Mutations in a minibinder against an archaeal subunit E domain protein

The binder covered a patch of the target where helices presented aromatic and aliphatic side chains, bordered by loops offering backbone hydrogen bonds and a few charges. The target was a formylmethanofuran dehydrogenase subunit E domain-containing protein from unclassified Candidatus Bathyarchaeota, and the binder was a three-helix protein of 71 residues. All structures and effects on binding were computed predictions, not measurements.

Target sequence: MKTAKSEINEELTSLIEKAADFHGHLGPFLVIGVRMGSSAKKVFNENAGESDELRVTARLPLLTPFSCILDGIQATTRCTVGNQKLRMENSQEKIAVYFEQENSDKTLRLHVNPKIIEYLKNRYSERASNEELAQEIASMPQSQLFIIEKR

Starting binder: GPTPDQREAAELFRRLMLIAMAELEDDGMSPERRAEHRRAIADYLDRLSRLDLSPEGQARLEELQRYFAAR

Predicted structure:
Amino acid sequence: MKTAKSEINEELTSLIEKAADFHGHLGPFLVIGVRMGSSAKKVFNENAGESDELRVTARLPLLTPFSCILDGIQATTRCTVGNQKLRMENSQEKIAVYFEQENSDKTLRLHVNPKIIEYLKNRYSERASNEELAQEIASMPQSQLFIIEKR
Amino acid sequence: GPTPDQREAAELFRRLMLIAMAELEDDGMSPERRAEHRRAIADYLDRLSRLDLSPEGQARLEELQRYFAAR
Repeated sequence: MKTAKSEINEELTSLIEKAADFHGHLGPFLVIGVRMGSSAKKVFNENAGESDELRVTARLPLLTPFSCILDGIQATTRCTVGNQKLRMENSQEKIAVYFEQENSDKTLRLHVNPKIIEYLKNRYSERASNEELAQEIASMPQSQLFIIEKR
Repeated sequence: GPTPDQREAAELFRRLMLIAMAELEDDGMSPERRAEHRRAIADYLDRLSRLDLSPEGQARLEELQRYFAAR
């Protein structure tokens, strides 16, 4: 059962709308990217001014719709390919994103839970719409979406 | 409406996407299942290449060919 998360709905909804406007459409992988970026901003206290900027390395299929994650991260964190704060590596076997902050030993490694990929695969086999799946991803607890990889 | 080729292409694209997702969900996939995927991918890409595709369909086919060729 989905829980009502009014605070997340307000802030998360705004982030998703901005990401979709930038990206050109709404889908579950775009929202996964927004959720990754939002998690990183909380871990690294992005509201502490402009001095400590994130860098992102994303390992994922460089194939739509999986690569839509990149746009969610870019729109949320402002780490982009263009400003050289986001680097991409092609992977056919996992979706993993590594965040680090300049002048800090803090890192965050998020691996998309393979069970979420299985869920989305089954829903696409049922012909579920991108909008429907985006809403489902937006409502899921972070612990269902991501496995945090420790060093 | 879509031509018969466009309908078949849509189904083949869907199947290729499901294979790509299956490879992401199973990080311990057996060599036998991976070989089955490779055979299916080859079959679907070959069938797509023989269809009369829209410009958008042709671009998608080329994207998928590049993606799977690196394996």

On the binder's first helix, M21 lay among the target's F29, F66, I117, L120, K121 and Y124, while L24 nestled between P61, F66, I117 and residues 93 to 95. On the third helix, R60 and E63 hydrogen-bonded to target T64, and Y67 rested against target P61, L63 and Q92. Each mutant was made from, and compared with, the best design so far, called the incumbent.

E23->Q/L24->Y/Y67->T was predicted to bind far worse than the starting design. The bulkier Y24 lost target E93 and K94, and the small T67 traded the tyrosine's partners for target T64. The binder shifted, taking its A20 and M21 off target F66, which suggested a disturbed hydrophobic fit.

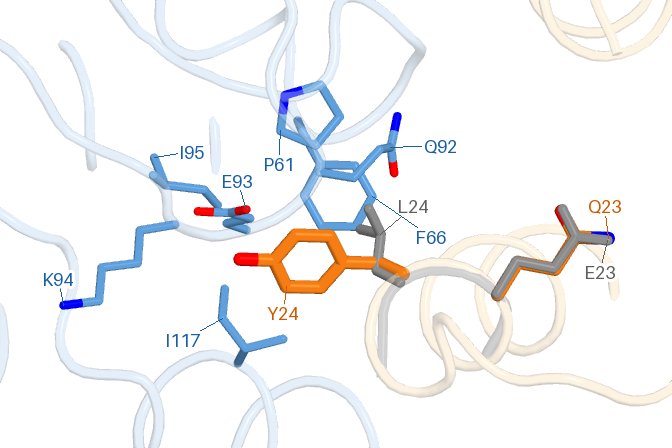
L24->Y and E23->Q near target P61, F66 and E93, with the old binder overlaid on the new pose, old side chains gray, new ones orange and target residues blue. The close-ups each come from a single predicted structure, whose polar contacts are dashed; a bond that most other predictions lack is treated as absent in the text.

R14->T/E25->R/Y67->T merited a look because it impaired predicted binding. T14 removed a positive charge near target R127, but R25 gave up the salt bridge to target K121. T67 kept the backbone hydrogen bond to target Q92 yet no longer reached P61, so the missing ring may have contributed.

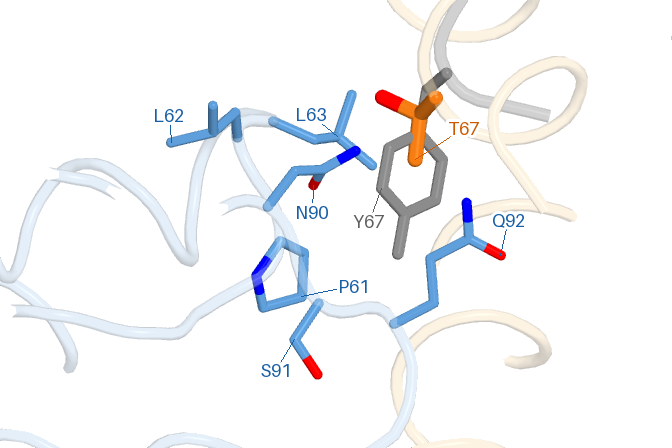
Y67->T beside target P61, L63 and Q92.

The affinity of L24->S/E25->Q/R60->K was estimated to be lower than the incumbent's. K60 preserved the hydrogen bonds to target T64, whereas the small, polar S24 only grazed the site leucine had filled. Lost hydrophobic burial was a likely cause, although salt bridges to target K121 and E93 also disappeared.

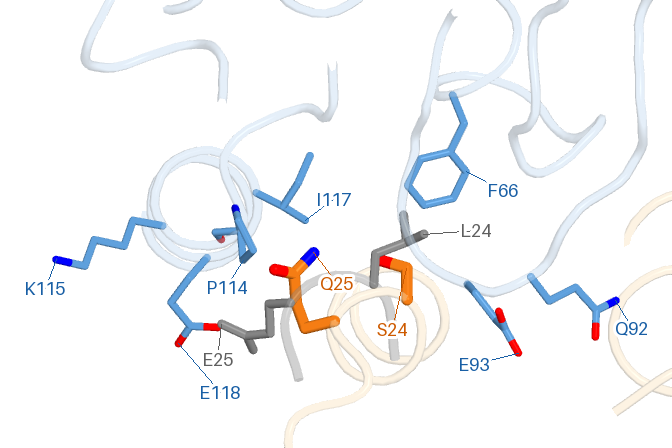
L24->S and E25->Q near target F66, E93 and I117.

M21->F/E25->A was expected to come out ahead if tested, and it became the incumbent. F21 set a rigid ring among target F29, F66 and Y124. A25 still touched target I117 and E118, giving up the salt bridge to K121 but removing an acid next to E118. Either aromatic packing or reduced repulsion could have explained the gain.

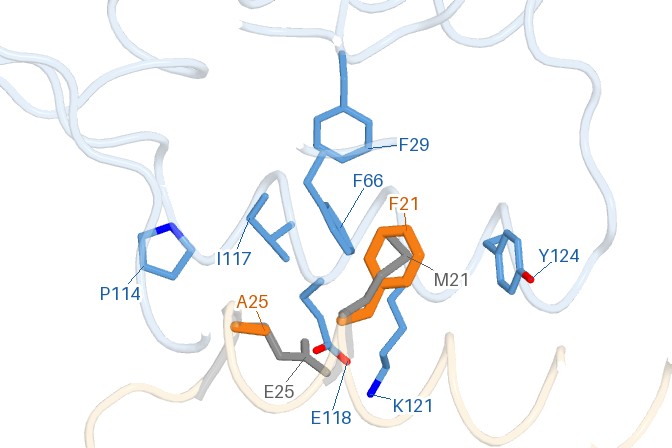
M21->F and E25->A among target F29, F66, E118 and Y124.

With R14->S/F21->Y/E63->Y, the modelled binder held the target far less firmly. It adopted a different pose, with Y21 moving to the target residues that had surrounded L24, and Y63 making no lasting contact. The added hydroxyl at position 21 may have suited its greasy site poorly, or losing the bonds to target T64 may have released the third helix.

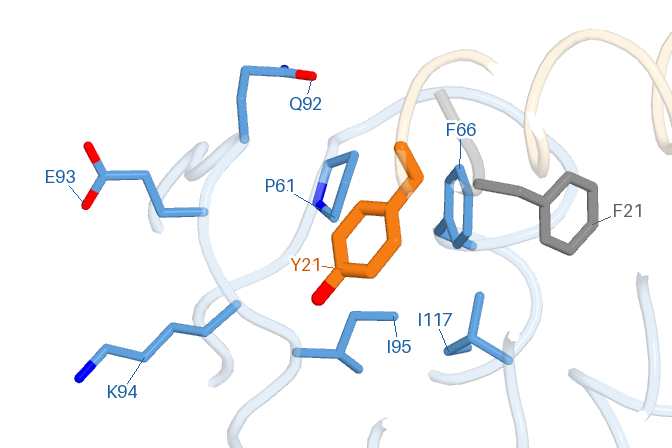
F21->Y with target P61, F66, I95 and I117.

For L24->H/A25->K/Y67->T, the prediction was much worse than the incumbent's. H24 hydrogen-bonded to the backbone of target Q92, and K25 paired with target E118, though close to the positive K121. T67 retained only target L63, and the shifted binder drew M17 and A20 away from target F66. The new polar bonds apparently could not repay the lost packing.

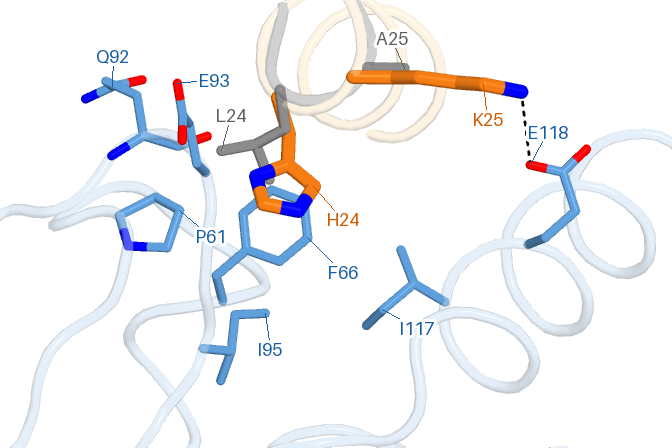
L24->H and A25->K near target F66, Q92 and E118, with the old binder overlaid on the new pose.

R14->M/A20->M/D27->S was of interest for sharply weakening predicted binding. In a different pose, M14 met target P65 and Y124, while M20 lost alanine's contact with target F66. Position 20 perhaps had room only for a small residue, although M14 could also have favored the rearrangement.

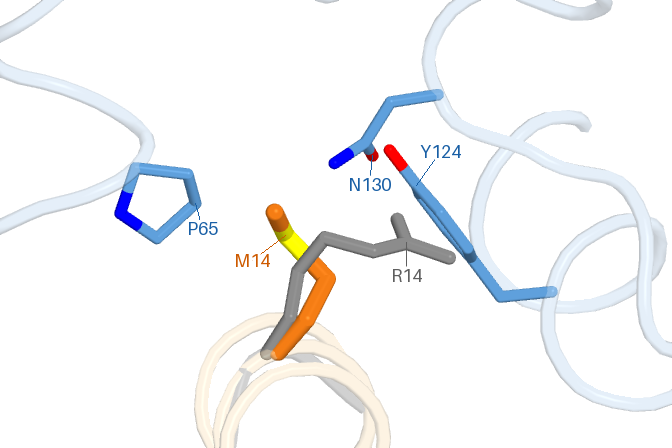
R14->M near target P65 and Y124, with the old binder overlaid on the new pose.

E23->Q/D27->E/R34->Q had an estimated affinity close to that of the incumbent, which stayed. Q23 remained at the fringe, E27 reached target P114 from a binder loop, and Q34 on the second helix lost the salt bridge to target E93. That bridge seemed dispensable, unless the new contact offset its loss.

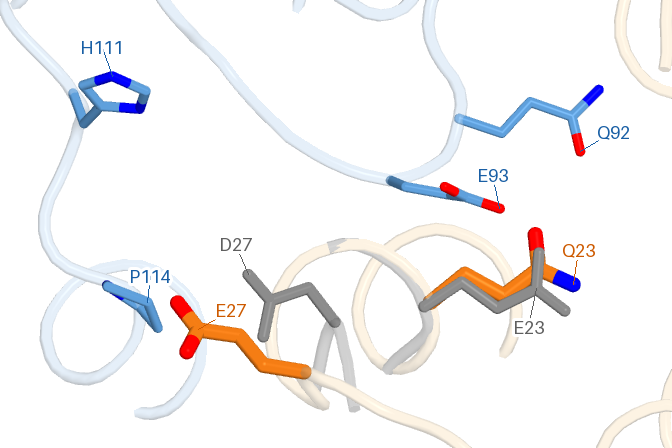
E23->Q and D27->E near target Q92, E93 and P114.

F21->M/A25->E/L64->I was expected to fall behind the incumbent. The first two mutations restored the starting residues and their contacts, including the acid beside target E118, while the binder's I64 barely reached target L63. This agreed with the earlier preference for F21 and A25 without separating their effects.

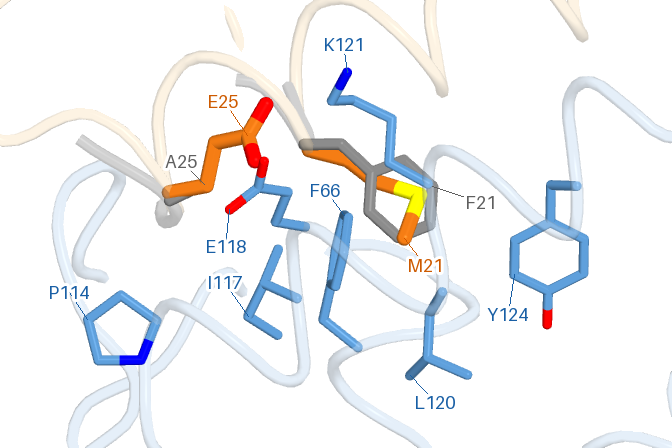
F21->M and A25->E among target F66, E118, K121 and Y124.

With M17->W/A25->L, the binder's computed hold was much weaker. On the first helix, W17 kept target Y124 but exchanged L63 and F66 for P65, while L25 added target P114. The larger side chains may have fitted poorly, but the contacts did not explain so large a drop.

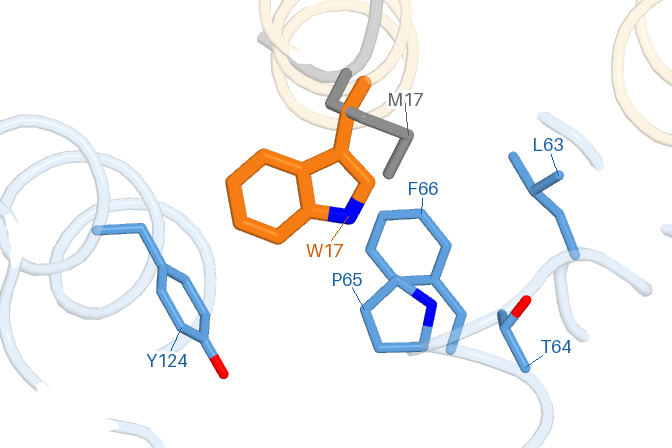
M17->W beside target L63, P65, F66 and Y124.

D27->P/R33->K/R38->S was predicted to bind better, and all three mutations were carried forward. P27 touched target E93, where aspartate had made no stable contact, and the binder's R34 lost its bridge to that residue. K33 and S38 lay off the interface. Proline may have stiffened the loop, though its contribution was not isolated.

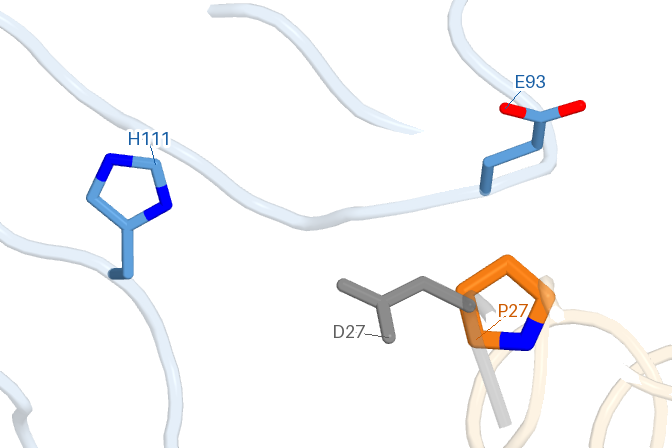
D27->P near target E93 and H111.

F21->L/A22->Q/R71->E deserved attention because it reduced predicted binding. Q22 gained a hydrogen bond to target K121, and the terminal E71 leaned on target Q92. However, L21 lost target F29 and L120, suggesting that it filled the hydrophobic site less completely.

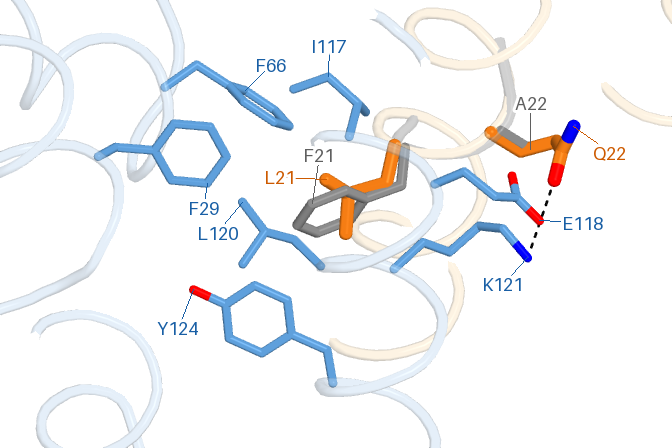
F21->L and A22->Q near target F29, L120 and K121.

The estimated affinity of F21->I/E23->D/Y67->I was far below the incumbent's. I21 reached only target F66, K121 and Y124, and D23 stayed peripheral. I67 lay against target L62 and L63 but lost P61 and the backbone bond to Q92. Either missing ring could have been responsible.

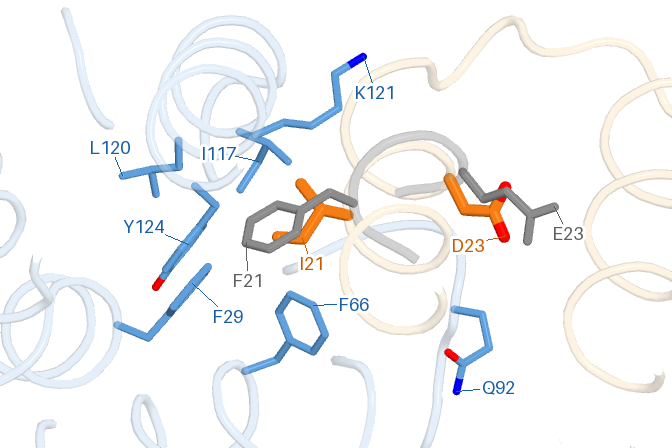
F21->I and E23->D near target F66, Q92 and Y124.

F21->I/A22->T/L48->A was expected to finish ahead, and it became the incumbent. Here I21 also reached target I117 and L120, T22 settled against target K121, and the binder's R14 bonded to the backbone of target Y124. A48, on the second helix, lay away from the target. Isoleucine was therefore acceptable at position 21, pointing to Y67->I as the likelier problem in the preceding mutant.

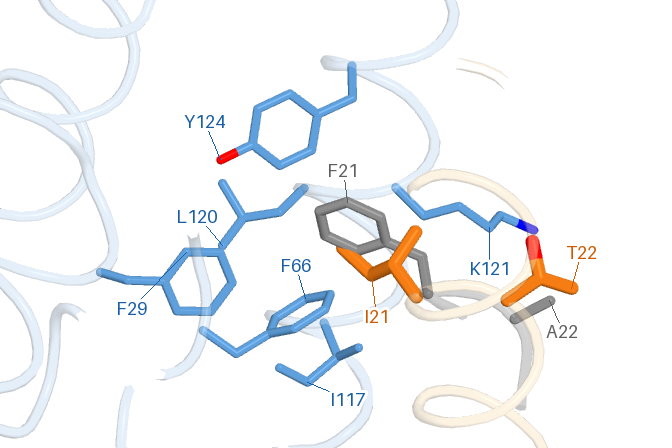
F21->I and A22->T among target F66, I117, L120 and K121.

With L18->Q/E63->K/R71->K, the binder was modelled as holding far less firmly. Q18 left target Y124 for K121, K63 lost target L63 and the hydrogen bonds to T64, and K71 touched target Q92. The binder's E11 and R14 also lost their polar links. Lysine cannot accept hydrogen bonds as glutamate does, which plausibly added to the cost of removing a hydrophobic residue at position 18.

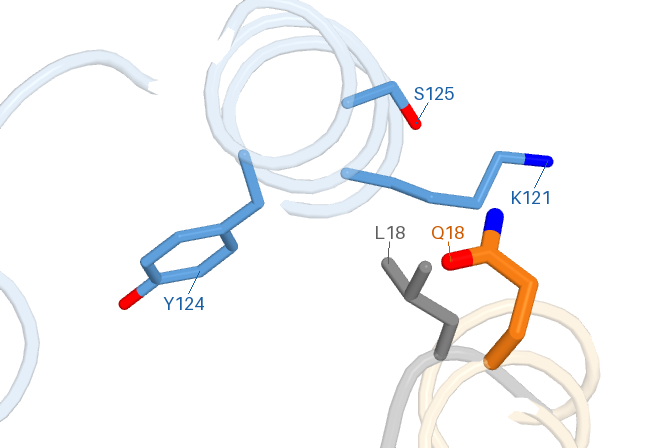
L18->Q beside target K121, Y124 and S125.

For I21->T/E63->P/L64->M, predicted binding was far worse. T21 kept only target K121, while the binder's P63 and M64 merely brushed target L63. Threonine probably underfilled the hydrophobic site, and proline, besides removing glutamate's hydrogen bonds, may have distorted the third helix.

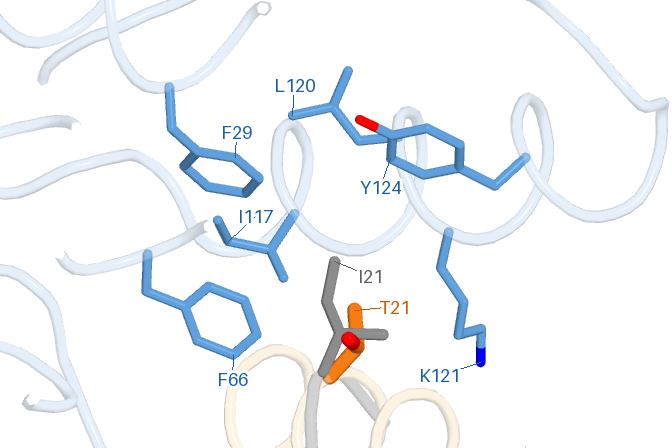
I21->T among target F66, L120, K121 and Y124.

The best design overall carried M21->I/A22->T/E25->A/D27->P/R33->K/R38->S/L48->A. It was predicted to bind far better than the start, with a confidently modelled interface.

Final binder: GPTPDQREAAELFRRLMLIAITELADPGMSPEKRAEHSRAIADYLDRASRLDLSPEGQARLEELQRYFAAR

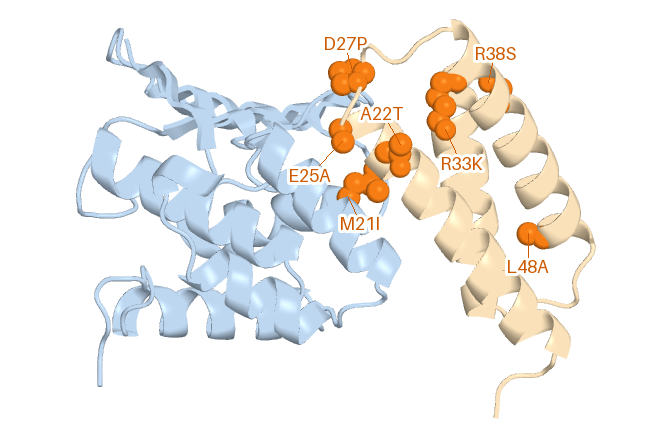
The final complex, with the target pale blue, the binder pale orange and side chains that differ from the start as orange spheres.

The predictions favored a hydrophobic face on the binder's first helix: isoleucine or phenylalanine at 21 against target F66, L120 and Y124, leucine at 24 against target P61, F66 and I95, and leucine at 18 beside target Y124. Alanines at 20 and 25, threonine at 22 and proline at 27 suited the surroundings. On the third helix, they favored glutamate at 63 to bond with target T64, and tyrosine at 67 to cover target P61, L63 and Q92.

Because mutations came in groups, these preferences remained inferences. Still, every mutant that replaced the binder's L24, E63 or Y67 fared worse. The predictions also argued against polar side chains at 21, added bulk at 17 or 20, and trading hydrophobic packing for a peripheral salt bridge.